Tuning a minibinder against ribosomal protein eL30

A glutamine on an exposed loop is the most distinctive residue of this site, a polar side chain beside a patch of valine, proline and leucine. The target is large ribosomal subunit protein eL30 from Thermoproteota, and the binder is a helical 65-residue miniprotein. All structures and binding changes here are computed predictions, not observations.

Target sequence: MSLPPLEVVLRHVMRTGRVIIGSRKTLKYVKLGKVKVVVAASNLPANLKSDLEYYAKLSGVPIIIFPGTNYDLGTAIGKPFSVAMMGIIDPGQVPLELLIAYASKR

Starting binder: SAERWERIIERVKEILEEMGESEDEDELLKELMELFRENGIPVDESSNDFLKMFIEEIKKQMKQQ

In silico complex, binder last:
């Protein structure tokens, strides 16, 4: 008995919502208070992870650690490039409460 | 919380078992919307594609057991 696979949920967010992609852009928008949830690859470089944890904590933004590399995350959201970090601006049809459940897992 | 989602998923499985082979999708979506709302999760008819995805993933889990 488990939540849907995160990949499936994220693809639904991509279809129905609005996201930003890229570590610098995501951190900028976190600082501006525009991000509802951050998704980061498991291999996020340590310096970026420290920045993310710091600014997300200040802004009250949950962090989901995707169970895969930046290549796996890019593939999961249907992009032809790797994605180390992304920000969900609008989860679309996916309830925010569901996304938060993936963040509290870790 | 994880406990809330565990309860929701278990209830979805019960609903799917109760409806059996009828597979009336409109009734199932209505039941799921009520369930989500009772648990404080805002959904409406614009959520139908998400709810269908949720159902399919739970059905997959039920077949694997």
């Amino acid at each position: 008995m488990s939540l849907p696979p995160l990949e499936v949920v994220l693809r639904h967010v991509m279809r129905t919502g609005r996201v930003i992609i890229g570590s610098r852009k995501t951190l900028k928008y976190v600082k501006l208070g525009k991000v509802k949830v951050v998704v980061a690859a498991s291999n996020l470089p340590a310096n970026l992870k420290s920045d993310l944890e710091y600014y997300a904590k200040l802004s009250g933004v949950p962090i989901i650690i995707f169970p895969g590399t930046n290549y796996d995350l890019g593939t999961a959201i249907g992009k032809p490039f790797s994605v180390a970090m992304m920000g969900i601006i609008d989860p679309g049809q996916v309830p925010l409460e569901l996304l938060i459940a993936y963040a509290s897992k870790r | 919380s994880a406990e809330r989602w565990e309860r929701i998923i278990e209830r979805v499985k019960e609903i799917l078992e109760e409806m059996g082979e009828s597979e009336d999708e409109d009734e199932l979506l209505k039941e799921l919307m009520e369930l989500f709302r009772e648990n404080g999760i805002p959904v409406d008819e614009s959520s139908n594609d998400f709810l269908k995805m949720f159902i399919e993933e739970i059905k997959k889990q039920m077949k694997q057991q």

That glutamine is target Q93, which initially hydrogen bonds to the binder's backbone at S46 and F50. The binder's first and third helices also cover the target's N-terminal stretch and the region from V94 to A101. Each trial makes replacements in the incumbent, meaning the best binder so far, and is compared with it.

Trial 1 is S47K+M53I. Loop residue S47 only grazes target Q93, while M53, in the third helix, rests on target V8. Applied to this binder, the pair is predicted to be about neutral for binding, and it is not kept. K47 lies against target Q93 and P95, I53 shifts to target H12, and binder K13 loses target M1. The contacts seem to be traded without a net gain.

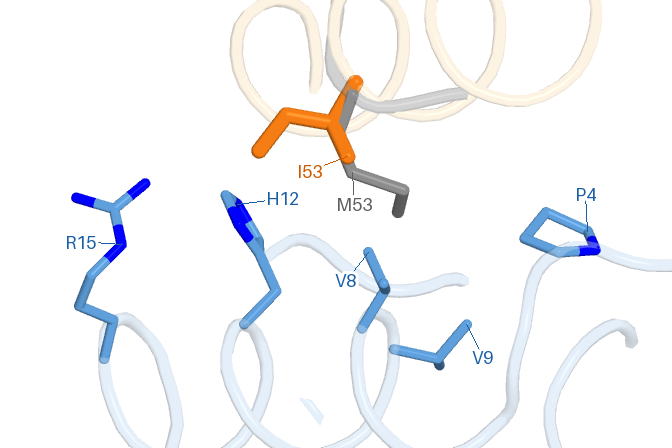
M53I near target V8, V9 and H12, with the old side chain gray, the new one orange and target residues blue. Only one of the repeated predictions is pictured each time, with dashes for its possible hydrogen bonds; the text goes by what most predictions agree on, which may be fewer bonds.

Trial 2 is F50S. In the third helix, F50 sets its ring against target Q93, V94, P95 and L98. The variant is predicted to associate far less readily than the incumbent and is dropped. No reliable bound arrangement emerges. Serine is probably too small and polar to cover this largely hydrophobic patch.

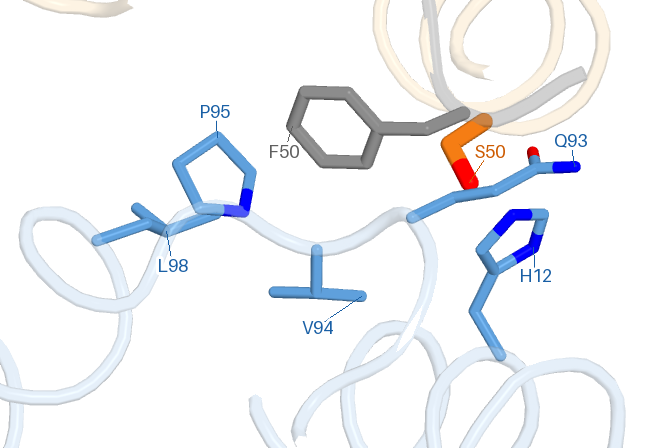
F50S laid onto the earlier design's pose, with target H12, Q93, V94, P95 and L98.

Trial 3 is S47Q alone, replacing the serine that skims target Q93. Should the binder carry it, predicted affinity rises sharply, and this becomes the incumbent. Q47 leans on target Q93 and hydrogen bonds to its backbone. The backbone of binder D49 also bonds to Q93, though binder I9 loses target M1. Glutamine apparently combines enough reach with an amide suited to the target's main chain.

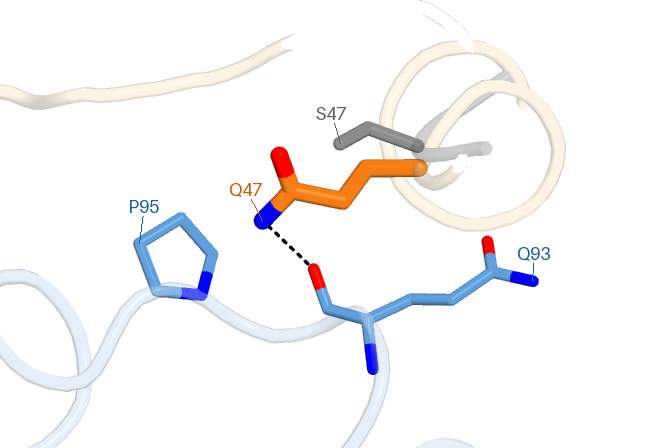
S47Q beside target Q93 and P95.

Trial 4 is M53R, where the methionine now touches target V8 and H12. The variant shows much poorer predicted binding and is discarded. R53 meets the same residues, and binder F50 gains side-chain contact with target H12, but F50 loses its backbone bond to H12 and binder E57 loses target P5. A long, charged side chain may fit poorly here and displace its neighbors.

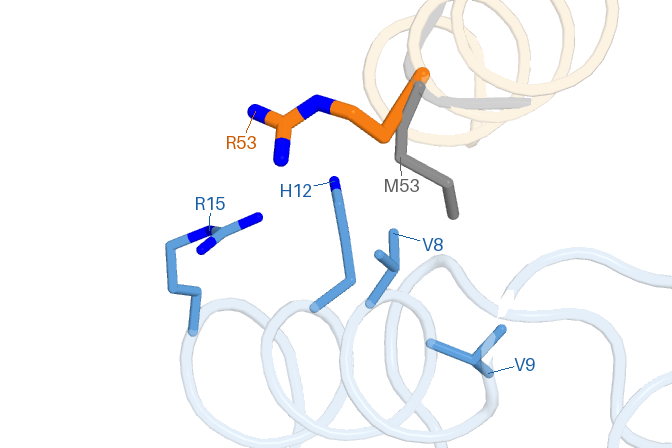
M53R with target V8, V9, H12 and R15.

Trial 5 is P42R+E57K. Loop residue P42 brushes target E97, and E57, in the third helix, lies along target P4, P5 and V8. The pair is predicted to be strongly detrimental, so the incumbent stands. The model cannot place this variant with confidence. Losing the proline could loosen the loop, and the charge reversal could disturb the helix face, but their effects cannot be separated.

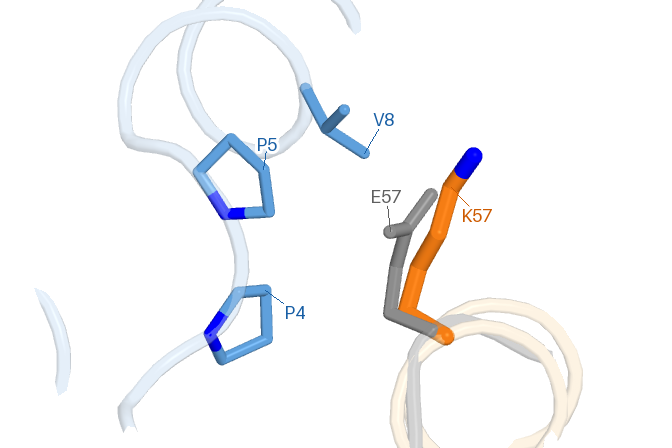
E57K with target P4, P5 and V8.

Trial 6 is S46K+Q47V. Both loop residues hydrogen bond to target Q93, S46 through its backbone and Q47 through its side chain. The variant is expected to associate far less readily and is set aside. Its position on the target is uncertain. Valine cannot make the glutamine's side-chain bond, a plausible cause, although K46 may contribute.

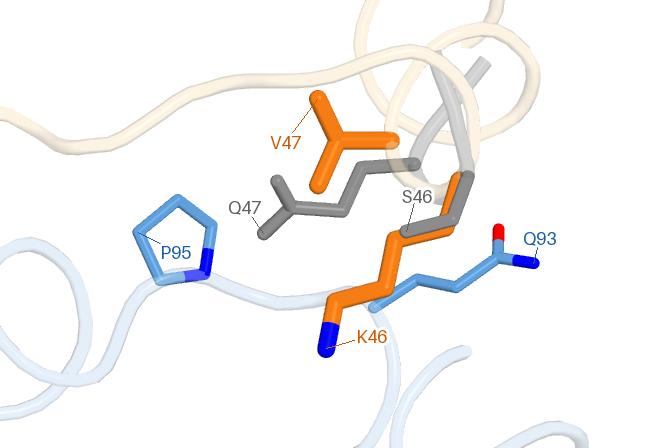
S46K and Q47V near target Q93 and P95.

Trial 7 is A2P+E57N. A2, in the first helix, has no lasting target contact, while E57 spans target P4, P5 and V8. With this pair, predicted affinity falls, and it is not kept. P2 stays unengaged and N57 reaches only target P4. Binder M53 picks up P4, but backbone bonds from S46 to target Q93 and from F50 to target H12 disappear. Asparagine may be too short, though the proline could share the blame.

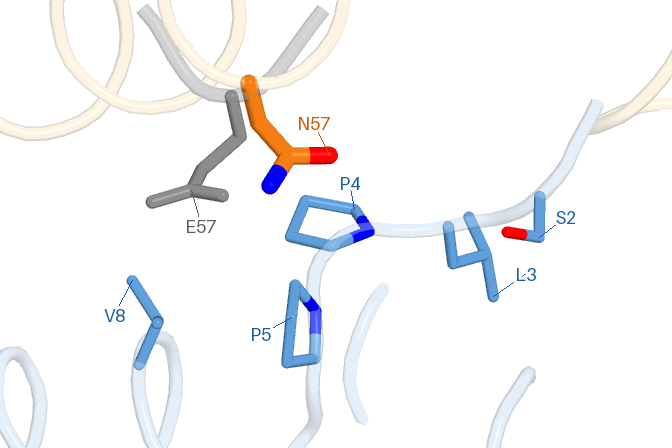
E57N with target P4, P5 and V8.

Trial 8 is M53Y+Q61S. M53 touches target V8 and H12, and Q61, late in the third helix, bonds to the backbone of target S2. The variant shows far poorer computed binding and is dropped. No dependable complex is modelled. Tyrosine may crowd the target helix and serine may fall short of S2, but neither is tested alone.

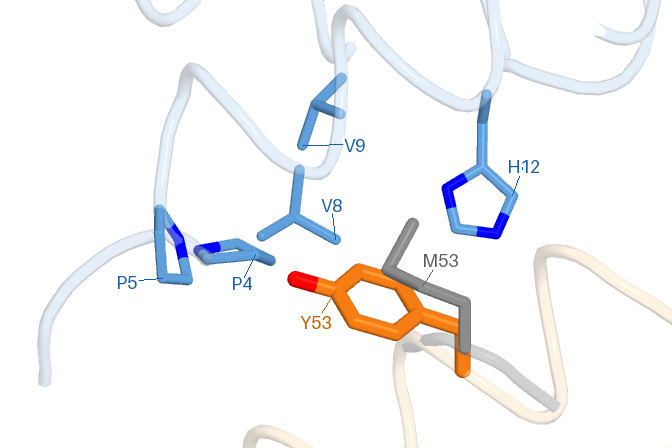
M53Y with target P4, V8, V9 and H12.

Trial 9 is F50W. F50 covers target Q93 through P95 and L98, with backbone bonds to target H12 and Q93. The replacement is predicted to be highly detrimental and is rejected. W50 keeps the side-chain contacts and adds H12, but its backbone bond to H12 goes, as does binder E57's contact with target P5. Taken with F50S, this suggests a space sized for phenylalanine, where a larger ring shifts the helix.

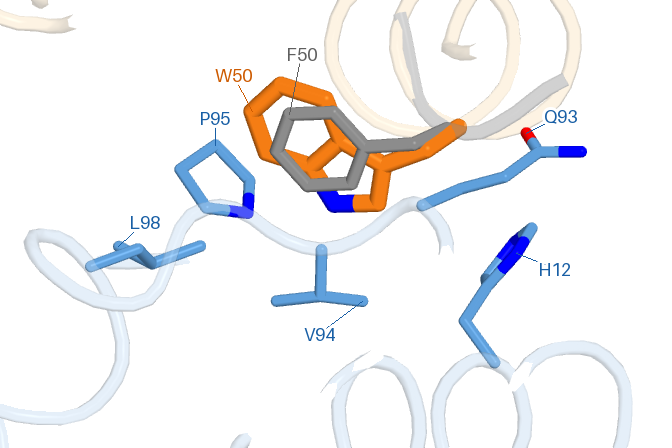
F50W among target H12, Q93, V94, P95 and L98.

Trial 10 is D49G+Q61I, both in the third helix. The backbone of D49 bonds to target H12 and Q93, and Q61 bonds to the backbone of target S2. The variant is predicted to associate more readily and becomes the incumbent, with Q47 retained. G49 keeps only the Q93 bond, and I61 rests against S2. Binder F54 gains target L98, while binder I9 loses target L3. Glycine might let the helix settle closer, but neither replacement can claim the credit alone.

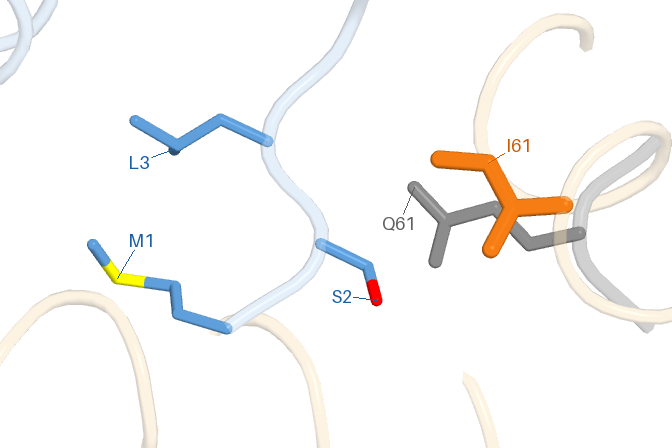
Q61I beside target M1, S2 and L3.

Trial 11 is W5M+I58V. W5, in the first helix, lies against target L3, E97, L98 and A101, while I58, in the third, just reaches target S2 and P4. Should the binder carry both, its expected affinity drops steeply, so neither is kept. M5 loses E97, V58 makes no persistent contact, and binder M53 loses target V9, although binder I9 regains target L3. Both side chains shrink, probably leaving the interface underfilled.

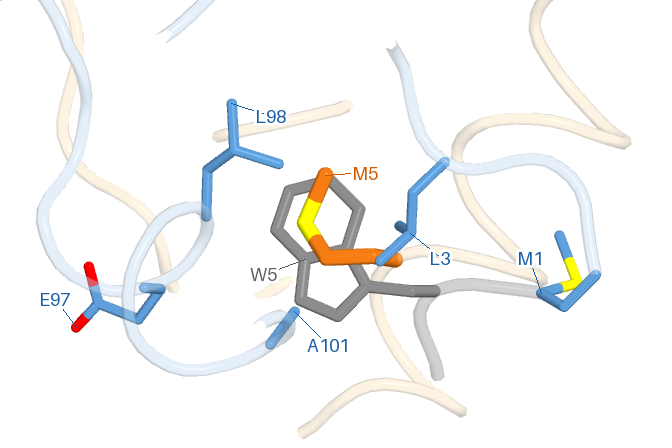
W5M with target L3, E97, L98 and A101.

Trial 12 is W5M+I61Q, replacing that same tryptophan and the isoleucine resting on target S2. The variant shows much poorer predicted binding and is discarded. M5 again misses target E97. Q61 hydrogen bonds to S2, binder R4 forms a salt bridge with E97, and binder I9 and K13 reach target L3 and M1. However, binder M53 and F54 lose target V9 and L98. The added peripheral contacts apparently cannot compensate.

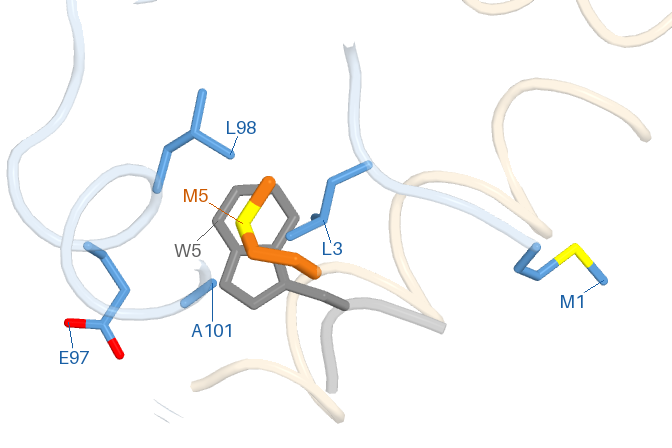
W5M near target M1, L3, E97, L98 and A101.

Trial 13 is W5M alone, removing the ring that spans target L3, E97, L98 and A101. It is predicted to be severely detrimental, and W5 stays. M5 holds only L98 and A101, and binder F54 loses L98, while binder I9 gains target S2 and L3. This replacement could by itself account for the previous two results. A slender methionine probably cannot bridge the target's N-terminal stretch and late helix as a broad indole does.

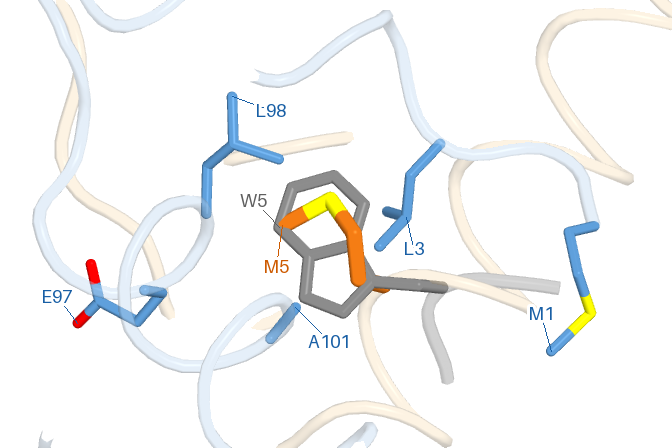
W5M facing target L3, E97, L98 and A101.

Trial 14 is S46Q, at the loop serine whose backbone bonds to target Q93. The variant is predicted to associate less readily and is not adopted. Q46 keeps that bond, so the contacts do not explain the decline. The loop may simply prefer a small residue here.

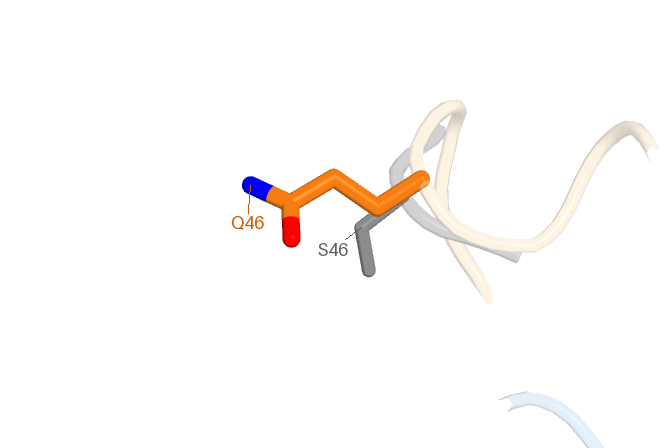
S46Q, with no target residue close enough to be drawn.

Trial 15 is A2R+N48D. A2 now grazes target M1, and N48, at the start of the third helix, has no regular target partner. With these replacements, computed affinity falls, and the incumbent remains. R2 reaches target M1 and R106 and bonds to the backbone of target A101, while D48 stays unengaged. Binder I9 gains target L3, and F54 loses target L98. Repulsion between the arginines is possible, but D48 could also be responsible.

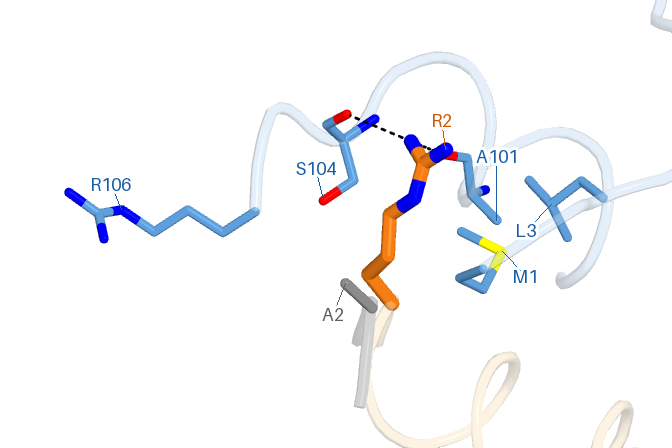
A2R with target M1, L3, A101 and R106.

Trial 16 is E10N+I61Q. E10, in the first helix, makes no consistent contact, and I61 touches target S2. The variant shows essentially unchanged predicted binding and is not carried forward. N10 brushes target M1, and Q61 bonds to the backbone of S2. Binder I9 again gains target L3 and F54 loses target L98, so that exchange need not be costly. Position 61 seems to accept either residue, hinting that D49G matters more in trial 10, though N10 clouds the comparison.

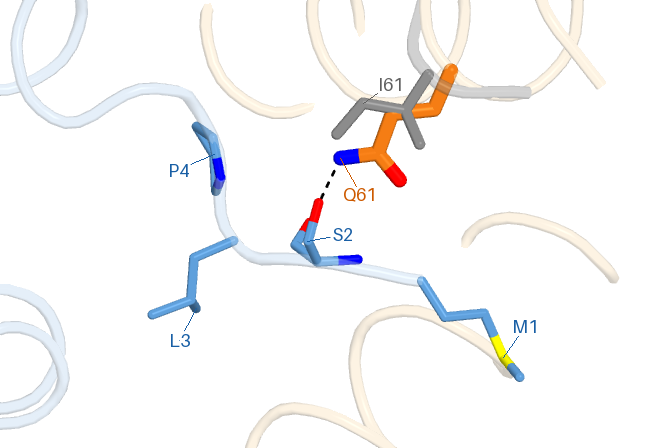
I61Q beside target M1, S2, L3 and P4.

Trial 17 is I9V, at a first-helix residue in faint contact with target S2 and L3. It is predicted to be roughly neutral, and I9 stays. V9 makes the same light contacts, suggesting that the extra carbon of isoleucine adds little.

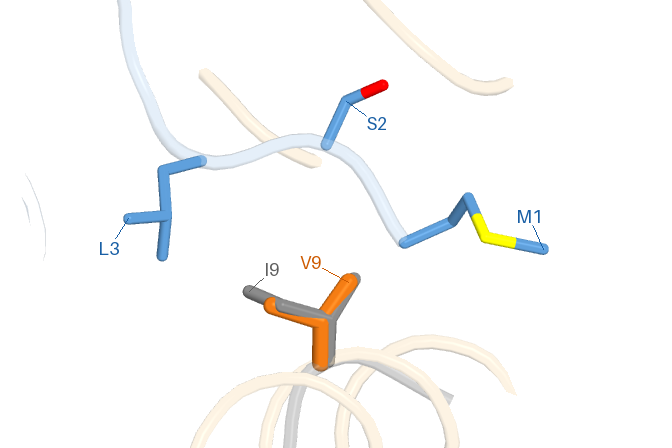
I9V near target M1, S2 and L3.

Trial 18 is E6L, where the first-helix glutamate lies against target M1. The variant is expected to associate less readily and is dropped. L6 touches target M1 and S2, and binder I9 gains target L3, but binder I61 loses S2. Leucine may pull this probably flexible terminus away from the third helix, though the contacts give no firm explanation.

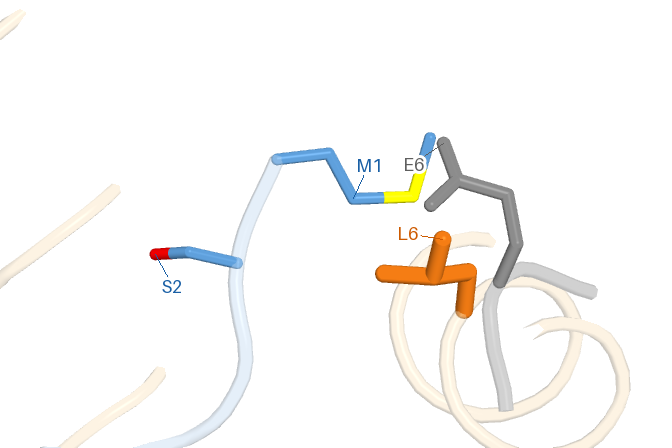
E6L with target M1 and S2.

The best design overall carries S47Q+D49G+Q61I. Its interface is modelled with confidence, and it is predicted to bind far better than the starting binder.

Final binder: SAERWERIIERVKEILEEMGESEDEDELLKELMELFRENGIPVDESQNGFLKMFIEEIKKIMKQQ

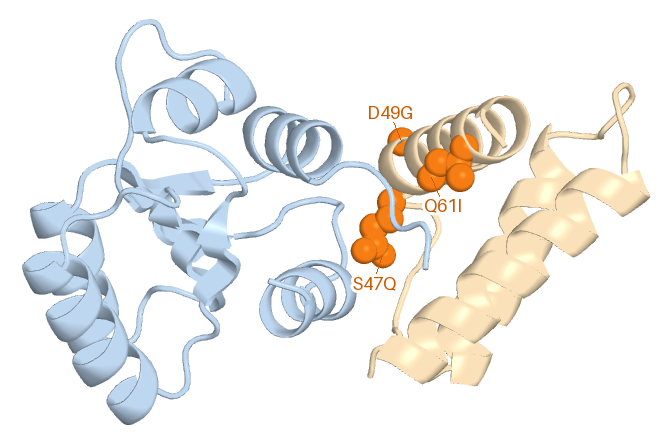
The final complex, with the target pale blue, the binder pale orange and side chains that differ from the start as orange spheres.

For this target, the predictions favor two aromatic anchors and a polar grip on a loop. Binder position 5 wants tryptophan across target L3, E97, L98 and A101, and position 50 wants phenylalanine over target Q93, V94, P95 and L98. Glutamine at 47 gives the clearest predicted gain, bonding to the backbone of target Q93, while the binder's own backbone engages that residue at 46, 49 and 50. Serine is preferred to glutamine at 46, and G49 is favored in combination with I61.

Along the third helix, the predictions support a medium-sized hydrophobic residue at 53 against target V8 and V9, with F54 and E57 covering the region around target P4, although F54 is never varied and E57 changes only in pairs. Positions 9 and 61 look more forgiving. The replacements to avoid are methionine at 5, serine or tryptophan at 50, arginine at 53 and leucine at 6. Extra contacts around target M1 bring no predicted gain in these trials, so they are a poor trade for the anchors or the bonds to target Q93.